Mutating a minibinder against a GIY-YIG domain-containing protein

The starting design is a 93-residue minibinder that lays its third and fourth helices against a GIY-YIG domain-containing protein from a viral metagenome. All structures here are predicted, and every binding outcome is computed from them rather than measured.

Target sequence: MVYVVYLLKNKNKSYIGMTNDFWRRWRQHNGWIRGGAKYTTRNTSDELWMPLLIIDNFKTKKEAMQCEWKLKRKKGYMKRVEWAYTLLTSHDRWTQKSPIIKSQKLQVYVTDDYKHIFQNIDTRELYY

Starting design: MSEILKELASLGFNLIYSNLSEEEVKEEVKRERDYFRRNRDELGSEEEFKAFQFAVARRGTKEAKGKSKKTRKVFRLFLKLINEIFEEFFEEE

The two are predicted to dock like this:
Amino acid sequence: MVYVVYLLKNKNKSYIGMTNDFWRRWRQHNGWIRGGAKYTTRNTSDELWMPLLIIDNFKTKKEAMQCEWKLKRKKGYMKRVEWAYTLLTSHDRWTQKSPIIKSQKLQVYVTDDYKHIFQNIDTRELYY
Amino acid sequence: MSEILKELASLGFNLIYSNLSEEEVKEEVKRERDYFRRNRDELGSEEEFKAFQFAVARRGTKEAKGKSKKTRKVFRLFLKLINEIFEEFFEEE
């Protein structure tokens, strides 16, 4: 019932998705279990798909879907990371009818390599 | 982390620096898997295994950077085999 929006990186490739079970979804994307996206599963021979950003604490599935859609508007993993930061610190909305993003009090998990981009947001390490 | 998971992690990282074949990797993981079947209580919790599996994938991806295609393929096989252990002991069908 609780959904996250995530950004995966594999070399220079990126993937944005949402899920209520990131552990299972991550394994699907890397082709270890069935059900992964075609784009990610056909690109596992070079490197693994590893998360670099997870956004959590959406009140509703709809708000997570709106976030996923908005983040997909940019291409490239670096552009997407920077875009996520811009949106998360702004008074903007995911869509015309969504709440102001900053007011949603979302929890951000990010890898150490990109933590420096998220200077004005409370962040946590990606794994437990 | 349990001692057994530490040993399994060590196996995974050593593969990145060795010339083990896919068949040798399967044999090594099979020995560990057989041990877990006989000694299930030593495996630890589901949450510990998830943390272990994620940590091995994360560190191994960094260490395998720039390694040969063969080495990366063998490491990917290792991760798949680790996932099969997770499925056997912690997931229902």
């Amino acid at each position: 019932m609780v959904y996250v929006v995530y950004l995966l990186k594999n070399k220079n490739k990126s993937y944005i998705g949402m899920t209520n079970d990131f552990w299972r979804r991550w394994r699907q994307h890397n082709g270890w279990i069935r059900g992964g996206a075609k784009y990610t599963t056909r690109n596992t021979s070079d490197e693994l798909w590893m998360p670099l950003l997870i956004i959590d604490n959406f009140k509703t599935k709809k708000e997570a879907m709106q976030c996923e859609w908005k983040l997909k508007r940019k291409k490239g993993y670096m552009k997407r990371v920077e875009w996520a930061y811009t949106l998360l610190t702004s008074h903007d909305r995911w869509t015309q009818k969504s709440p102001i993003i900053k007011s949603q009090k979302l929890q951000v998990y990010v890898t150490d390599d990109y933590k420096h981009i998220f200077q004005n947001i409370d962040t946590r390490e990606l794994y437990y | 982390m349990s001692e057994i998971l530490k040993e399994l992690a060590s196996l995974g990282f050593n593969l990145i620096y060795s010339n083990l074949s896919e068949e040798e990797v399967k044999e090594e993981v099979k020995r560990e898997r057989d041990y877990f079947r006989r000694n299930r209580d030593e495996l630890g919790s589901e949450e510990e295994f998830k943390a272990f599996q994620f940590a091995v994938a994360r560190r191994g991806t960094k260490e395998a950077k720039g390694k040969s295609k063969k080495t990366r393929k063998v490491f990917r096989l290792f991760l798949k085999l680790i996932n099969e252990i997770f499925e056997e002991f912690f997931e229902e069908e």

On helix 3 of the binder, K50 and Q53 rest against target W23, while F54, A57 and R58 share a largely hydrophobic surface formed by target W26, M50, P51 and Y127. On helix 4, R72 and R76 hydrogen-bond to the backbone of the target loop from T44 to D46. Binder L79, K80 and N83 gather around target W32, and binder N83, F86 and E91 meet target R27. Each design below mutates the working design, meaning the best binder so far.

K73L: binding is predicted to deteriorate versus the working design. Position 73 lies on binder helix 4, and neither lysine nor leucine keeps a steady contact with the target. Elsewhere, binder F75 gains contact with target L48, but binder R58 and K80 come away from target M50 and W32, respectively. The cost may be indirect, since the mutated residue's own contacts do not explain it.

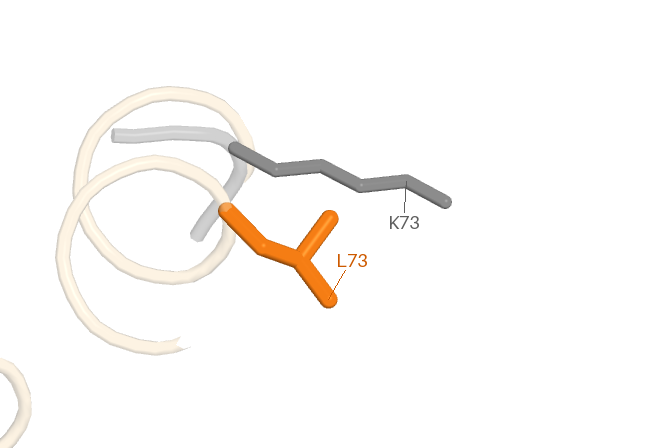
K73L, with the old side chain in gray and the new one in orange; target residues, blue in close-ups, are too distant to be drawn here. Each close-up shows one of several predicted models, with close polar atoms joined by dashes; some don't hold up in repeat predictions, and the text doesn't count them.

It would seem that F54N leaves predicted affinity for the target far lower. The phenylalanine on binder helix 3 nestles among target W26, M50, P51 and Y127, and with asparagine there the binder cannot be placed reliably. A small polar amide is probably a poor substitute for a broad ring among these aromatic and nonpolar side chains.

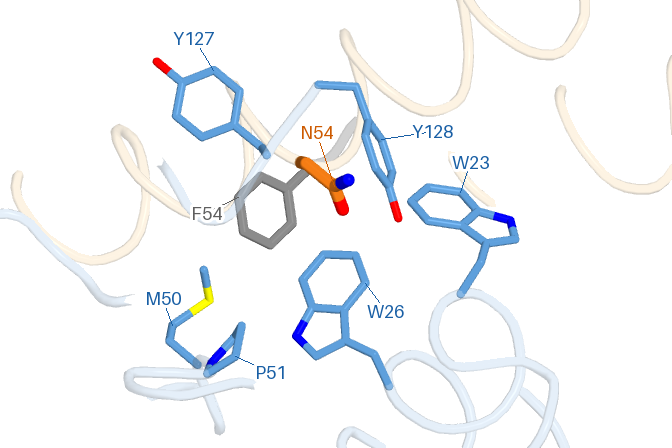
F54N, laid onto the earlier design's pose, with target W23, W26, M50, P51, Y127 and Y128.

The binder bearing L79D falls far short of the working design in predicted binding. Leucine at this helix 4 position touches target W32 and L48, whereas the aspartate design has no dependable bound arrangement. A carboxylate is costly to strip of water, and these hydrophobic neighbors likely offer little in return.

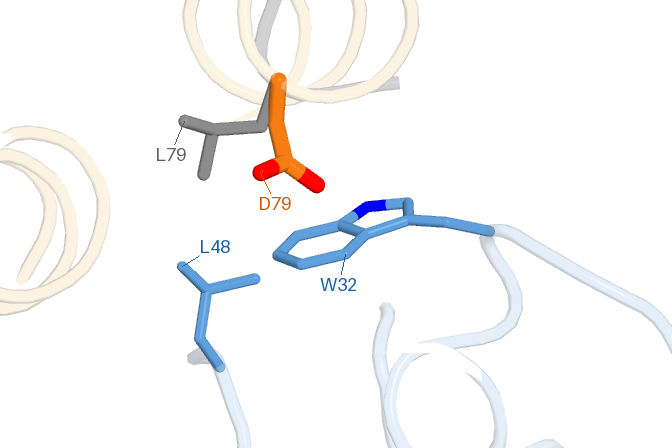
L79D, laid onto the earlier design's pose, with target W32 and L48.

Seemingly, the R58Y design's computed affinity is lower than that of the working design. Arginine on binder helix 3 lies against target M50 and Y127. Tyrosine keeps both partners and also reaches target T111, so lost packing does not account for the result. Arginine's charge or flexibility may matter more than touching extra surface.

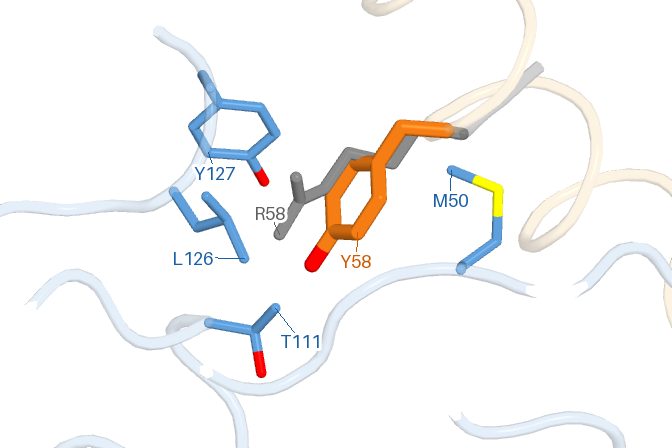
R58Y beside target M50, T111, L126 and Y127.

When it comes to R58M, modelled binding gets worse. Methionine keeps the contact with target M50 but gives up Y127. Binder F54 also loses target M50, and binder R76 loses its hydrogen bond to the backbone of target T44, although binder E87 gains a salt bridge with target R27. A flexible chain alone apparently cannot stand in for arginine.

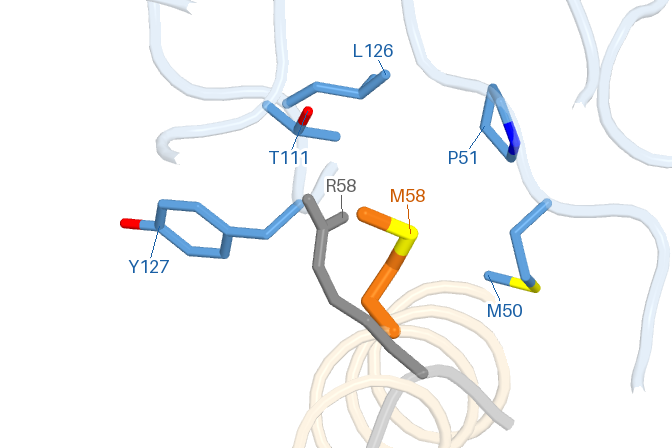
R58M beside target M50, P51, T111, L126 and Y127.

In the presence of F86D, predicted binding appears greatly diminished. The phenylalanine on binder helix 4 leans on target W23 and R27, and after the mutation no trustworthy pose emerges. Aspartate might look like a natural partner for that arginine, but any attraction seems unable to replace a ring that can cover both a tryptophan and an arginine side chain.

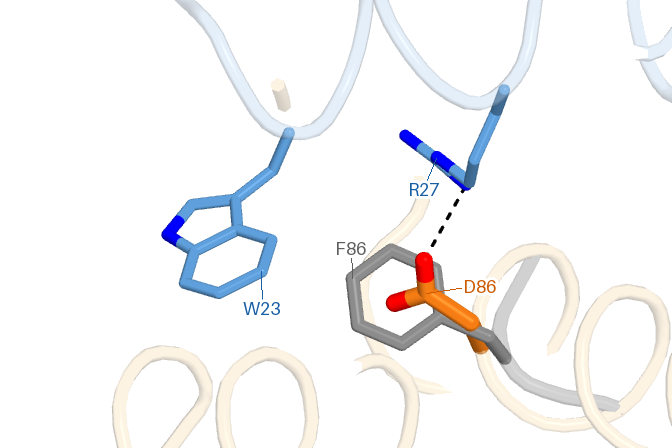
F86D beside target W23 and R27.

F54A: computed binding deteriorates sharply versus the working design. Alanine removes the ring that spans target W26, M50, P51 and Y127, and the binder's placement becomes uncertain. Because alanine is nonpolar, this suggests that polarity is not the whole problem with asparagine, and that the site also needs to be filled.

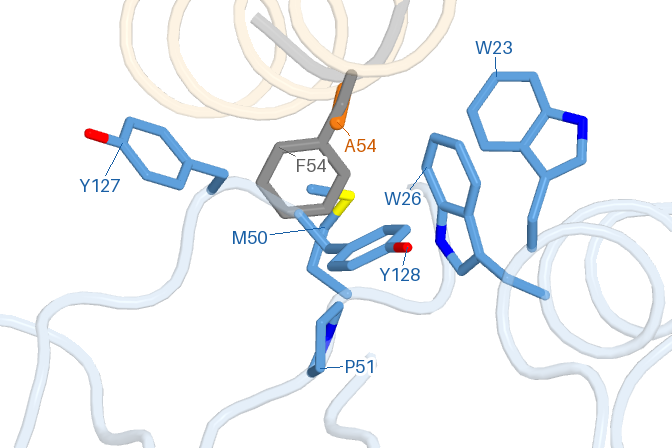
F54A among target W23, W26, M50, P51, Y127 and Y128.

It would seem that L79F leaves expected affinity much lower. Phenylalanine still touches target W32 and L48, but the surrounding contacts shift. Binder Q53 picks up target W26, and binder F54 picks up target F22 and W23. Meanwhile, binder F54 and R58 both lose target M50, and binder K80 loses target W32. The larger ring may be wedging the helices into a less favorable position.

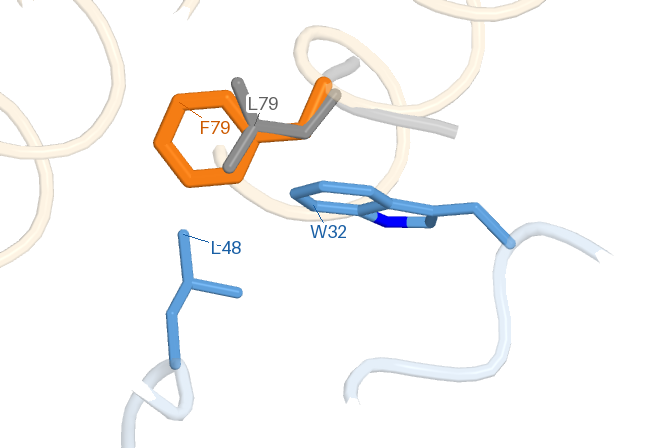
L79F beside target W32 and L48.

The binder bearing N83W is predicted to underperform the working design by a wide margin. Asparagine on binder helix 4 hydrogen-bonds to target R27 while resting against target W32. The tryptophan design yields no convincing complex. It lacks the amide oxygen that can accept a hydrogen bond from arginine and is also much bulkier, and either change could be responsible.

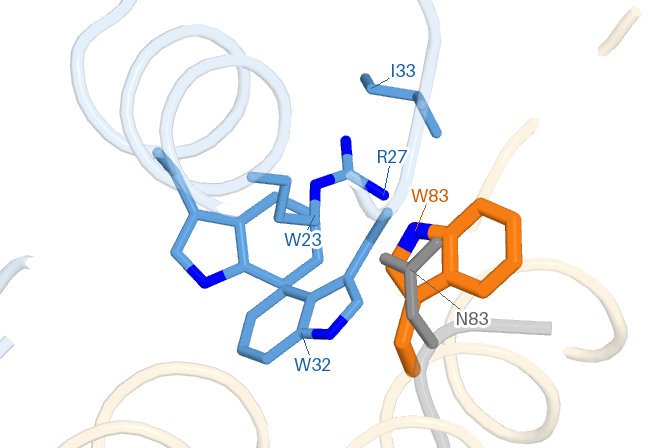
N83W among target W23, R27, W32 and I33.

Compared with the working design, the R58N design seemingly has lower modelled affinity. Asparagine retains target Y127 but lets go of M50, and binder F54 exchanges target M50 for F22. A short polar residue thus joins tyrosine and methionine in falling behind, which points to a preference for arginine's combination of reach and a charged, hydrogen-bonding tip.

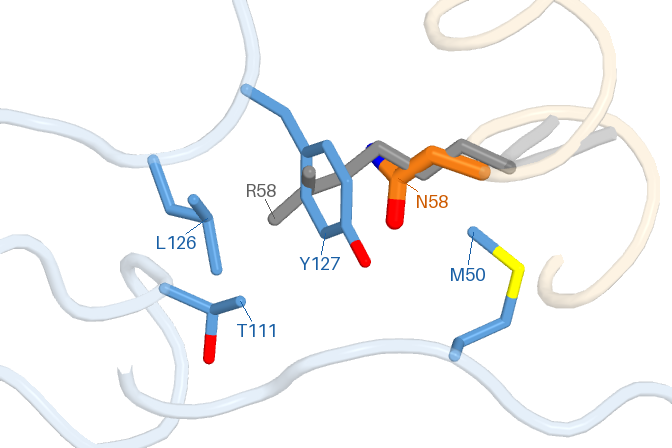
R58N beside target M50, T111, L126 and Y127.

Now, when it comes to L79A, predicted binding gets better. Alanine stays against target W32 and gives up leucine's contact with target L48, which binder F75 now touches. Taken with the aspartate and phenylalanine results, this suggests a tight, nonpolar site where a small side chain lets helix 4 settle more comfortably. L79A is carried into the working design.

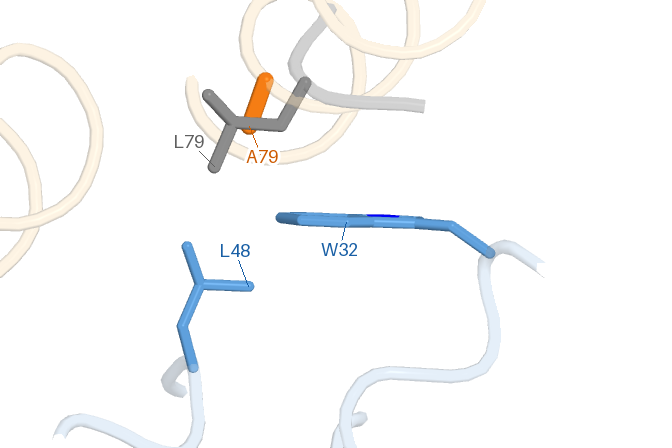
L79A beside target W32 and L48.

With E28A added, computed binding appears enhanced. This position is on binder helix 2, and neither glutamate nor alanine has a lasting contact with the target. Binder R76 gains packing against target E47, but the contacts do not show why. Removing a negative charge might alter the electrostatics, or alanine might favor the helix. The working design now carries L79A+E28A.

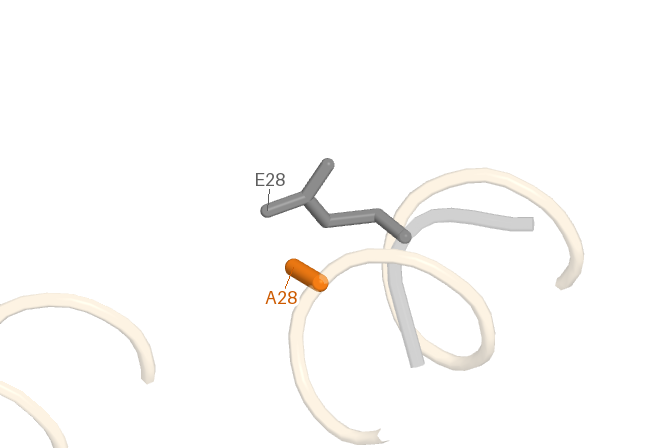
E28A, with no target residue near enough to be drawn.

F86Y: binding is predicted to hold roughly steady versus the working design. Tyrosine preserves the ring's packing on target W23 and R27 and adds a hydrogen bond to that tryptophan. The new bond may only repay the cost of taking the hydroxyl out of water. Set beside F86D, this suggests that the ring is the useful feature. The working design keeps F86.

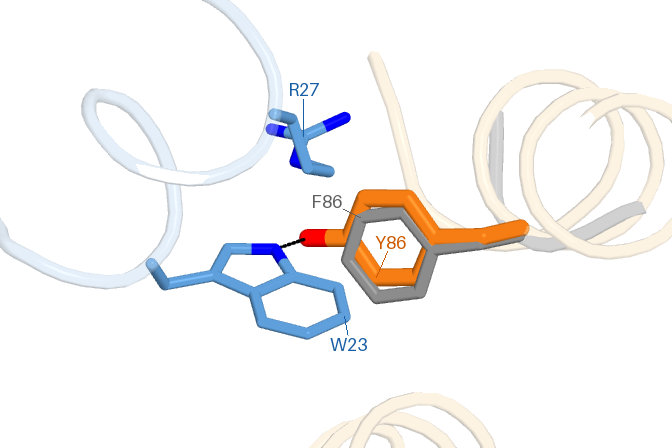
F86Y beside target W23 and R27.

It would seem that F54H leaves modelled affinity far lower. In the current working design, binder F54 contacts target W26, M50, P51 and Y128. Histidine keeps all of these except P51 and forms a hydrogen bond to the backbone of target Y128. Its smaller, more polar ring presumably suits this hydrophobic patch too poorly for that bond to compensate.

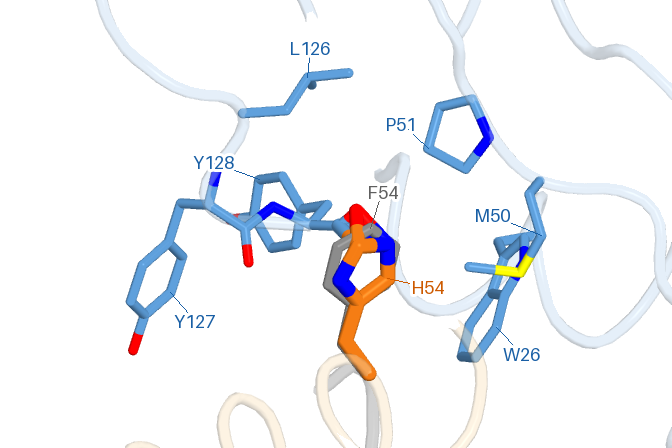
F54H among target W26, M50, P51, L126, Y127 and Y128.

The binder bearing R76K performs much like the working design in predicted binding. Arginine on binder helix 4 runs along target S45, D46, E47 and L48 and hydrogen-bonds to the backbone of target T44 and S45. Lysine keeps the S45 bond and the packing from D46 to L48, while binder K73 gains contact with target D46. The bond to target T44 looks dispensable, though the mutation is not adopted.

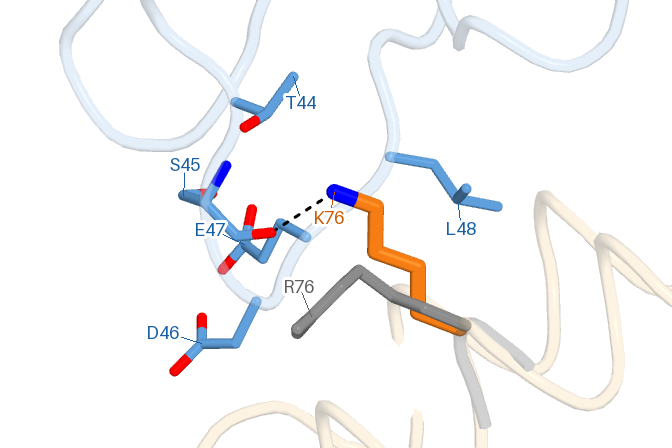
R76K along target T44, S45, D46, E47 and L48.

Seemingly, the R76L design's expected affinity is about the same as that of the working design. Leucine packs along the same stretch, target S45 to L48, without arginine's hydrogen bonds to the backbone. Arginine, lysine and leucine all offer a length of hydrocarbon, so covering the loop probably matters more here than charge. Binder R76 stays.

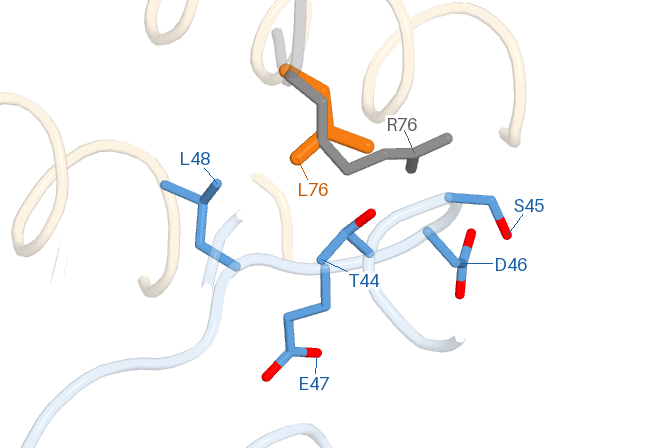
R76L along target T44, S45, D46, E47 and L48.

When it comes to R58I, computed binding gets much worse. In the working design, binder R58 now touches target M50 and hydrogen-bonds to the backbone of target P51 and Y128. Isoleucine contacts target M50 and Y127 but cannot supply those bonds. Binder F54 also loses target Y128, and binder R76 loses packing on target S45 and E47. The short, branched side chain seems to unsettle both helices' contacts.

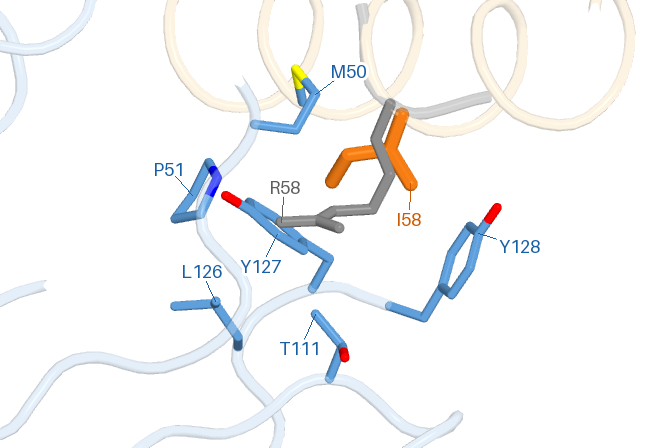
R58I beside target M50, P51, T111, L126, Y127 and Y128.

In the presence of A79F, predicted binding appears strongly diminished. Alanine in the working design now touches both target W32 and L48, as does phenylalanine. However, binder R58 loses target M50 and binder R76 loses target D46. Binder K65 is no longer near the like-charged target K9, but any relief is evidently too small. As with L79F, bulk here appears to disturb packing elsewhere.

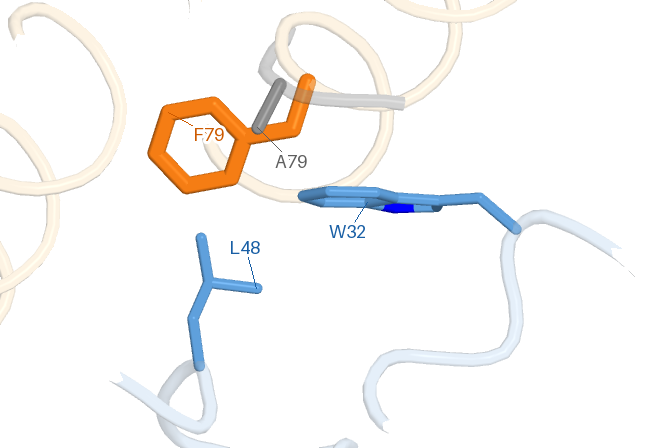
A79F beside target W32 and L48.

The best design overall is L79A+E28A. It is predicted to bind far better than the starting design, and its interface is modelled with confidence.

Final design: MSEILKELASLGFNLIYSNLSEEEVKEAVKRERDYFRRNRDELGSEEEFKAFQFAVARRGTKEAKGKSKKTRKVFRLFAKLINEIFEEFFEEE

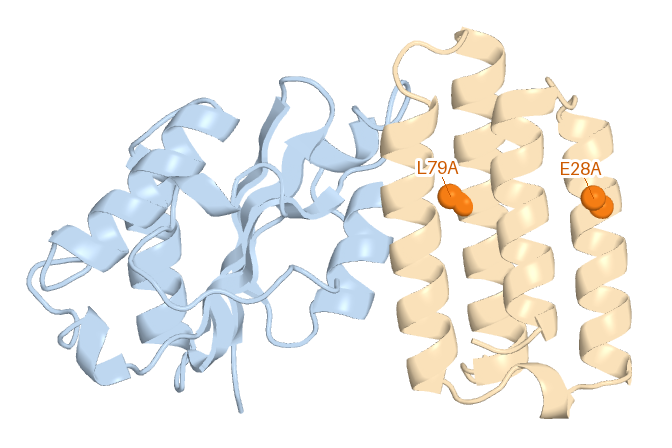
The whole final complex, with the target in pale blue, the binder in pale orange and the side chains changed by L79A+E28A as orange spheres.

For this target, the predictions favor a binder whose helix 3 sets a large hydrophobic ring, F54, against target W26, M50 and P51, with asparagine, alanine and histidine all falling far behind. Next to it they favor arginine at binder position 58, which in the final design lies on target M50 and reaches the backbone of target P51 and Y128.

On binder helix 4, they favor a small nonpolar residue at 79 against target W32 and L48, asparagine over tryptophan at 83 beside target R27, and phenylalanine or tyrosine at 86 over target W23 and R27. Binder position 76 is more forgiving, accepting arginine, lysine or leucine along the target loop. Away from the interface, alanine is preferred to glutamate at binder position 28 and lysine to leucine at 73, for reasons the contacts leave open. The changes the predictions advise against in the binder are shrinking the ring at 54 or making it polar, replacing the arginine at 58, putting aspartate at 79 or 86, and crowding target W32 with a large aromatic residue at 79 or 83.